Designing a minibinder for UPF0235 protein A4E34_00948

A leucine on a strand, with an arginine on a strand nearby, marks the binding site on UPF0235 protein A4E34_00948 from Methanomicrobiales. The binder is a helical protein of 84 residues. All structures and outcomes here are computed, so each verdict reflects a prediction and not an experiment.

Target sequence: MPDLSAAVTGEQQGVVIALDVSAGAKADLFPAGYNEWRRSIGCRVSAPAVEGRANKAIVKLVAATLGVPASSVSILSGATSSQKRVLVAGLSREQVLGRLSPEH

Starting binder: DEDEDERYERKQKLYDRVDNSVYEKLNKFKDNPSKEELDKIFDEVYEETAAEIGDPELKKEFEKISQLIFKSVLEEWLAKRAAQ

Backbone model:
Amino acid sequence: MPDLSAAVTGEQQGVVIALDVSAGAKADLFPAGYNEWRRSIGCRVSAPAVEGRANKAIVKLVAATLGVPASSVSILSGATSSQKRVLVAGLSREQVLGRLSPEH
Amino acid sequence: DEDEDERYERKQKLYDRVDNSVYEKLNKFKDNPSKEELDKIFDEVYEETAAEIGDPELKKEFEKISQLIFKSVLEEWLAKRAAQ
Repeated sequence: MPDLSAAVTGEQQGVVIALDVSAGAKADLFPAGYNEWRRSIGCRVSAPAVEGRANKAIVKLVAATLGVPASSVSILSGATSSQKRVLVAGLSREQVLGRLSPEH
Repeated sequence: DEDEDERYERKQKLYDRVDNSVYEKLNKFKDNPSKEELDKIFDEVYEETAAEIGDPELKKEFEKISQLIFKSVLEEWLAKRAAQ
């Protein structure tokens, strides 16, 4: 299992997650692997990479995966890039990492 | 609630505009900008953006998050340049 910790940073405003986004995928999937070079977690959405649609899908998928409201997730950077950073309010870094783990 | 959805969308559009503006200004540099040049880019984008925000609560939120947005955009821009 890749170590996701390099992609997840605690900040005063919340937790920042670095994402490697694939838009127009066959199905939504998050986490969807790890990009070692970019130190970012894969995130696949079926929504197309057309102004705002993929981004809205990413927010909903990340929020659902982490068990937080969609309003707690914002895209900080990468509006037109596959490399995006999102801010998650209301969880600690350790909580985010734990919820992204497939552990039972 | 539609009122919260509209505020969220205004916030996200604002963040997207900042991201694009910072990225475009950074792309004008052949070499990595100096600290002074980075500070100038941030100040320009911050002042332009803050002047357009009418909602007082959104403006307060922007004031708190603006440096984190800039840091995130800069880190992505630098990573992209390292990839050549």

Binder helix 1 runs along the target's S74 to A79, while helix 3 covers target L76 and reaches target E11 and R85. Residues belong to the binder unless marked as the target's. Each candidate is made from, and compared with, the current lead, initially the starting binder.

1. Q: What do Y8W, K64Q and L68A do together? Y8 in helix 1 rests on target S71 and bonds to the target's V73 backbone. In helix 3, K64's backbone bonds to target Q13, and L68 lies against target E11, V16 and L76. A: Predicted affinity holds about level, so the lead stays. Both backbone bonds survive, and W8 meets target K56 and V59, perhaps offsetting what the small A68 gives up.

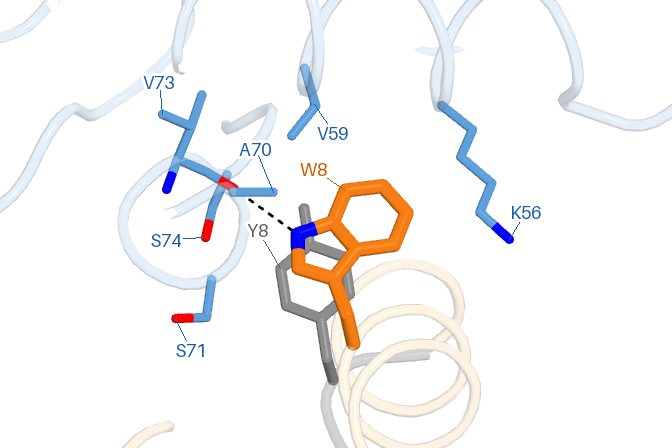
Y8W near target K56, V59 and V73, with the old side chain gray, the new one orange and target residues blue. Here and below, any dashes link polar atoms that lie close in one sampled model; the discussion ignores those that don't recur across predictions.

2. Q: E76 in helix 3 hydrogen-bonds to target S81. What follows from E76A? A: Binding is predicted to change little. Alanine only brushes target S77, Q83 and R85, so the bond to the serine seems dispensable.

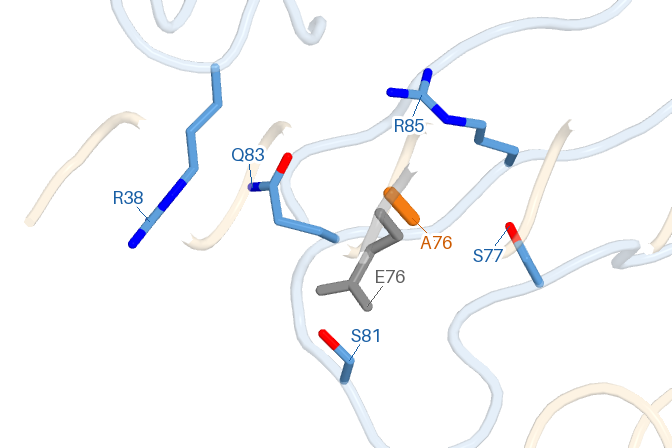
E76A beside target S77, S81 and R85.

3. Q: How about D16E, S72D and E76Y? D16 in helix 1 touches target A79, S72 in helix 3 touches target R85, and E76 bonds to target S81. A: This candidate is expected to be a much weaker binder. It has no reliably modelled placement, so contacts cannot reveal which substitution is responsible.

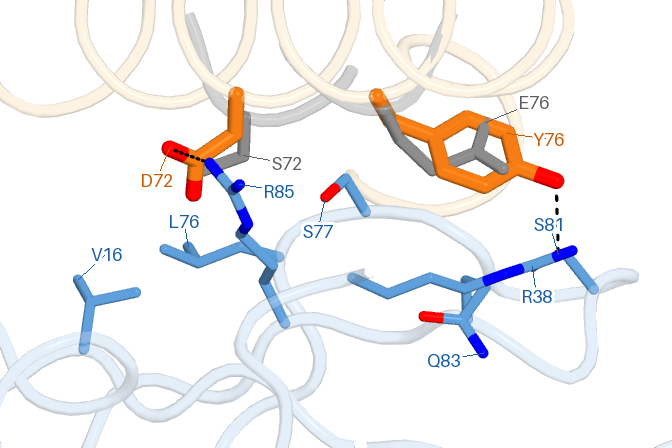
S72D and E76Y with target L76, S81 and R85.

4. Q: L68 covers target E11, V16 and L76. What happens with L68H alone? A: Predicted affinity is far lower, and no dependable binding arrangement emerges. A polar ring probably suits the greasy patch of target V16 and L76 poorly.

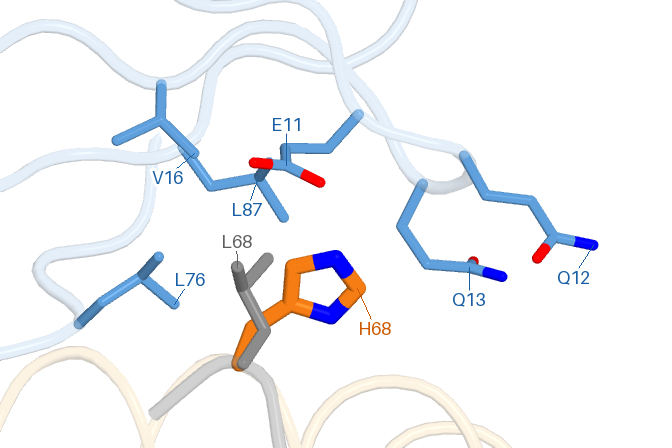
L68H among target E11, V16, L76 and L87.

5. Q: Neither R7 in helix 1 nor D43 in helix 2 keeps hold of the target, while E76 bonds to target S81. What of R7F, D43A and E76D? A: The candidate is predicted to bind more tightly and becomes the current lead. The shorter D76 hydrogen-bonds to target S77 and forms a salt bridge with target R85, while F7 and A43 make no lasting contact. The new charge pair is a plausible cause, though it is not tested alone.

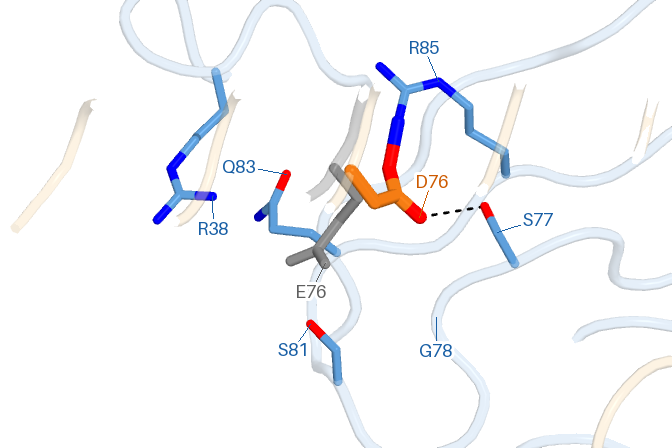
E76D beside target S77, S81 and R85.

6. Q: What comes of K11Q, L68W and V73I? K11 in helix 1 grazes target S71 and S74. In helix 3, L68 now touches target E11, Q13, V16, L76 and L87, and V73 rests on target S77. A: The trio is predicted to diminish binding. W68 keeps only target E11 and L76, I73 loses contact, and Q11 just skims target I75. The binder shifts and Q12 lets go of target I75, possibly because the bulkier side chains fit badly.

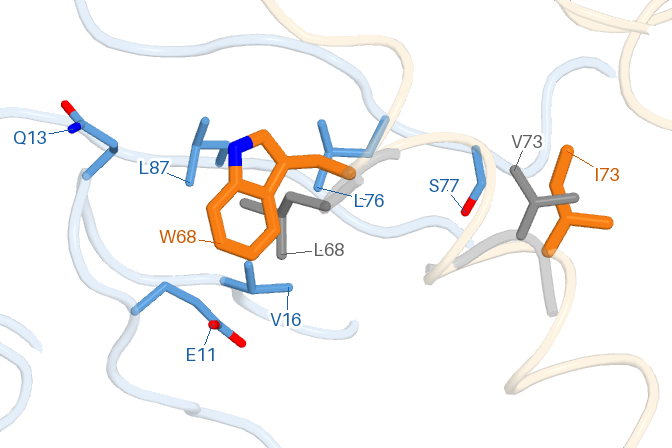
L68W and V73I facing target V16, L76 and S77.

7. Q: In the current lead, Y8 touches target V59, while I69 and A79 in helix 3 lightly brush target L76 and R38, respectively. How do Y8F, I69V and A79K fare? A: Predicted affinity is lower. F8 meets target N55, K56 and V59, and V69 still grazes target L76. K79 bonds to the target's R38 backbone but brings positive charge near target R85. That repulsion may contribute, as may helix 1 losing contact with target S74 and S77.

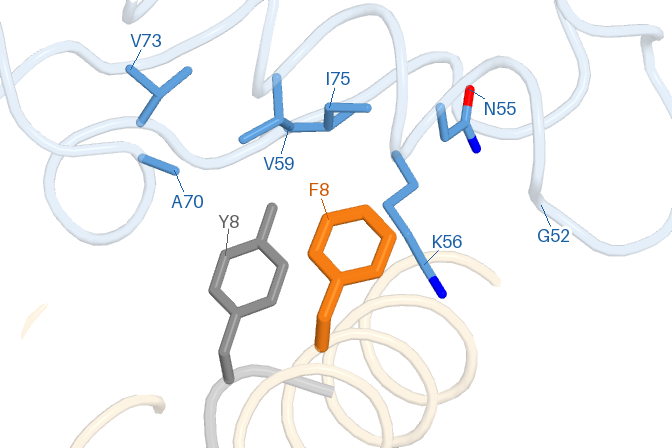
Y8F near target N55, K56 and V59.

8. Q: What does Y8F do by itself, removing the hydroxyl from the ring that touches target V59? A: Predicted binding is essentially unchanged, although F8 has no persistent contact. The previous candidate's decline therefore probably involves its other substitutions.

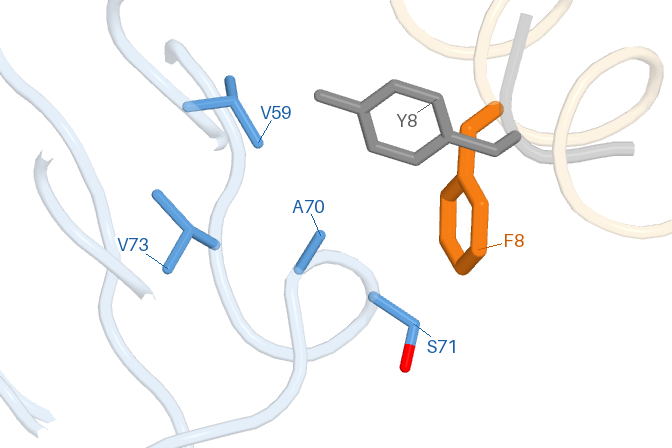
Y8F with target V59, A70 and S71.

9. Q: What about K64E, D76N and A83K? K64's backbone bonds to target Q13, D76 engages target S77 and R85, and A83, near the end of helix 3, skims target W37 and R38. A: The candidate is expected to bind about as well as the lead. E64 keeps the backbone bond, and K83 lies against target W37 and the like-charged R38. N76 hydrogen-bonds to target S77, R85 and the Q83 backbone, suggesting that a short neutral polar group can stand in for the acid.

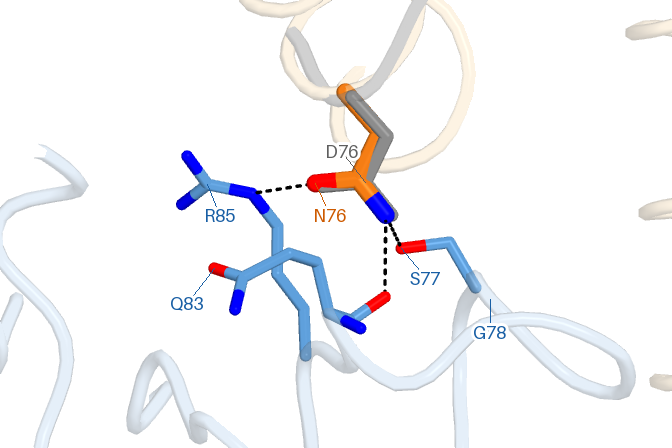
D76N beside target S77, Q83 and R85.

10. Q: Y23 in helix 1 has no lasting target contact. What is the effect of Y23D? A: Predicted affinity barely moves. Aspartate also stays clear of the target, which likely explains the tolerance.

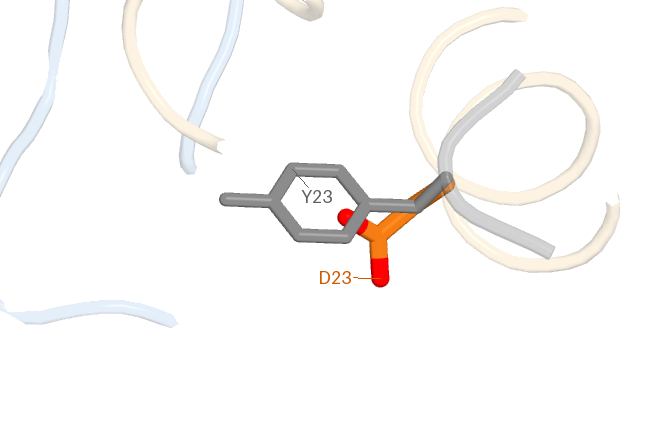
Y23D, with no target residue close enough to draw.

11. Q: D16 touches target A79, D19 in helix 1 meets target S77 and bonds to the target's G78 and A79 backbone, and D76 holds target S77 and R85. What do D16F, D19N and D76W bring? A: This is expected to be a weaker binder. F16 still touches target A79, but N19 bonds to the target's L76 backbone instead, and W76 turns to target S81. Losing both the loop bonds and the salt bridge may be the cost.

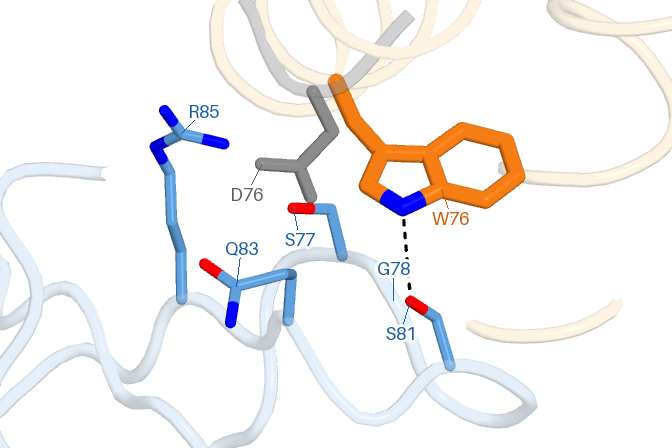
D76W near target S77, S81 and R85.

12. Q: In helix 3, K71 forms a salt bridge with target E11, while E75 and D76 each form one with target R85. What happens with K71D, E75Q and D76Y? A: They are predicted to diminish binding. D71 loses contact, Q75 merely leans on target R85, and Y76 lies against target G78, S81 and Q83. The loss of these charge pairs is the likely reason.

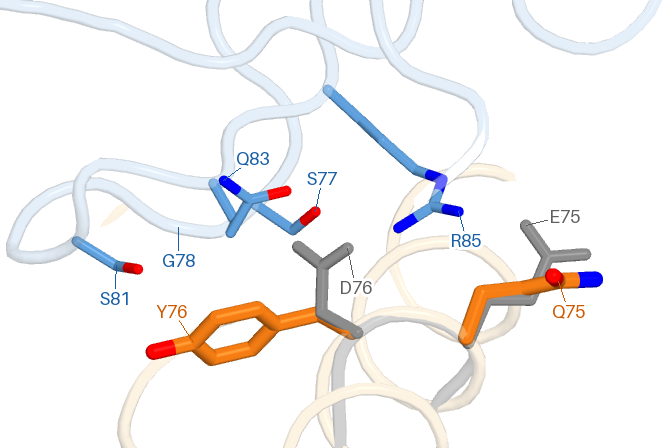
D76Y and E75Q around target S81, Q83 and R85.

13. Q: E9 in helix 1 pairs with target K56. How does E9D compare? A: Predicted affinity is much the same. The shorter acid keeps the salt bridge, so either length seems to serve.

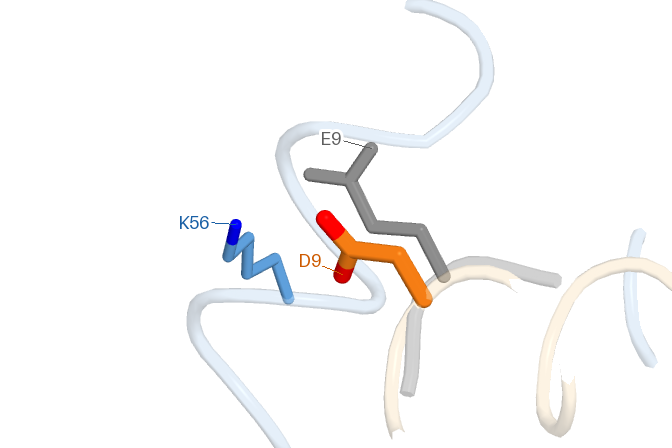
E9D next to target K56.

14. Q: D16 rests on target A79. What does D16Q do? A: No real change in binding is predicted. Q16 touches the same alanine, so charge appears optional here. Q12 releases target I75 and D76 loses its bond to target S77, at no evident cost.

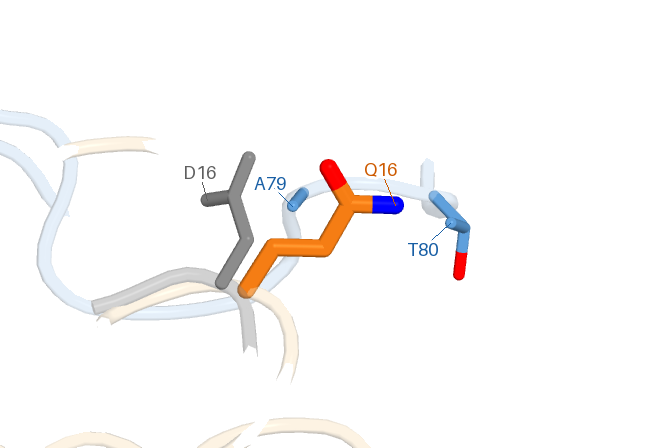
D16Q beside target A79 and T80.

15. Q: Y8 touches target V59, K64's backbone bonds to target Q13, and V73 rests on target S77. What results from Y8L, K64A and V73T? A: Predicted affinity is much higher, and this becomes the current lead. L8 settles on target S71, and D16 gains a hydrogen bond to target N55. A64 only grazes target Q13, as T73 does target L76 and S77. Smaller side chains might let the helices seat better, but the contacts do not explain so large a gain or single out a substitution.

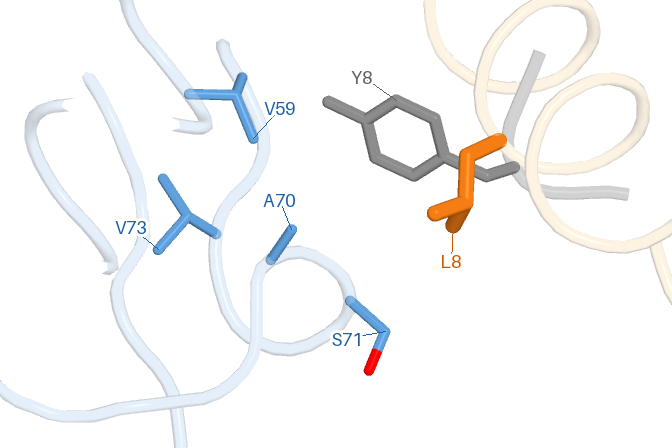
Y8L near target V59, A70 and S71.

16. Q: W77 in helix 3 makes no consistent target contact. How does W77Y fare? A: It is predicted to bind about as tightly as the lead, presumably because tyrosine also stays off the interface.

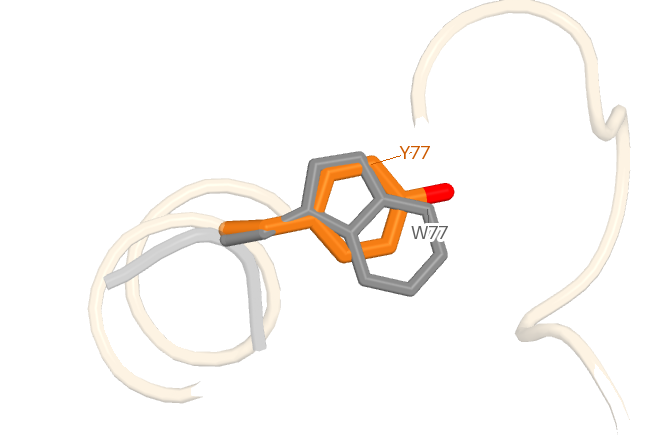
W77Y, with no target residue near enough to show.

17. Q: D19 holds the target's S77 to A79, L68 sits against the patch around target V16 and L76, and E75 pairs with target R85. What follows from D19E, L68Y and E75R? A: The candidate is predicted to bind more weakly. E19 preserves the loop bonds. Y68 bonds to the target's Q13 backbone but loses target V16 and L87, and R75 puts positive charge against target R85. Poorer packing and repulsion could both contribute.

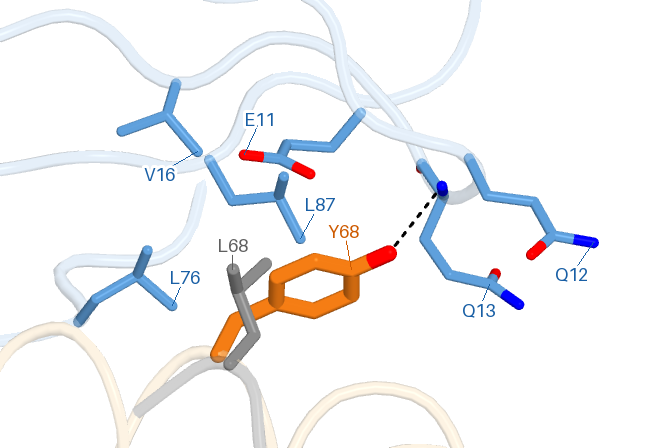
L68Y among target Q13, V16, L76 and L87.

18. Q: L8 rests on target S71, L68 on the patch around target L76, and E75 pairs with target R85. What do L8E, L68A and E75L do? A: Predicted affinity is far lower, with no trustworthy placement on the target. Trading away two leucines and a salt bridge may be too much at once. L68A is tolerated in the first candidate, so it cannot simply take the blame.

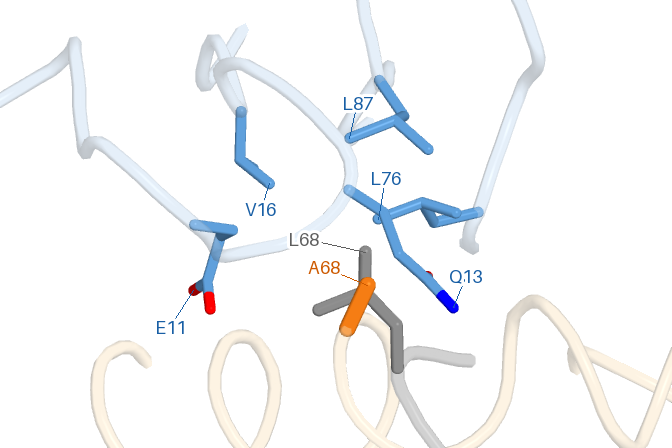
L68A facing target V16, L76 and L87.

19. Q: K11 only brushes target S71 and S74. What is the effect of K11R? A: It is predicted to boost binding, making this the current lead. R11 hydrogen-bonds to the target's S71 backbone, probably helped by arginine's longer reach and broad hydrogen-donating tip.

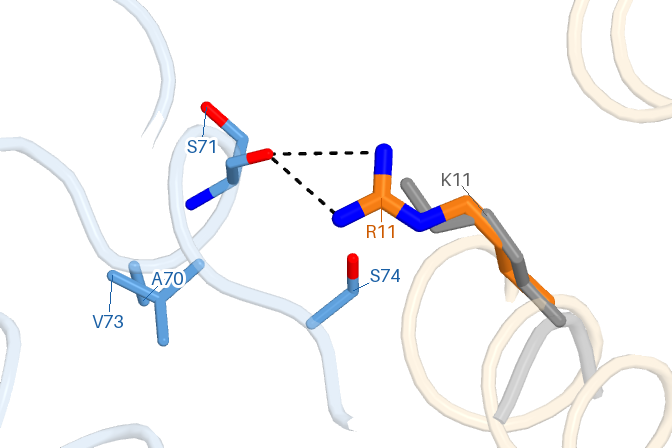
K11R beside target S71 and S74.

The best design overall carries R7F, Y8L, K11R, D43A, K64A, V73T and E76D. It has a confidently modelled interface and is expected to be a much stronger binder than the start.

Final binder: DEDEDEFLERRQKLYDRVDNSVYEKLNKFKDNPSKEELDKIFAEVYEETAAEIGDPELKKEFEAISQLIFKSTLEDWLAKRAAQ

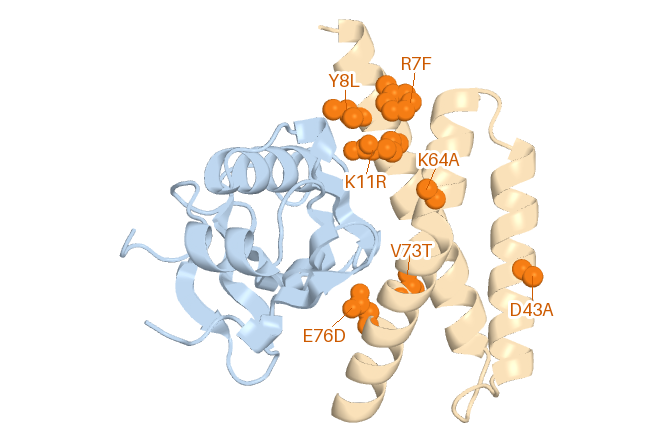
The final complex, with the target pale blue, the binder pale orange and side chains that differ from the start as orange spheres.

What does this target want? On helix 3, the predictions favor leucine at 68, which joins I65 and I69 around target L76 and also reaches target V16 and L87. They favor K71 opposite target E11, E75 opposite target R85, and a short polar side chain at 76, aspartate or perhaps asparagine, for target S77 and R85.

On helix 1, the favored design has an acid at 9 for target K56, arginine at 11 for the target's S71 backbone, and an acid at 19 for the target's G78 and A79 backbone. Q12, Y15 and D16 line the target between them. Leucine at 8 is favored in company with alanine at 64 and threonine at 73, while positions 23 and 77 appear tolerant.

The predictions argue against histidine at 68. Less certainly, since these appear only in combinations, they also disfavor large aromatic rings at 68 or 76, positive charge near target R85, and removing several salt bridges at once.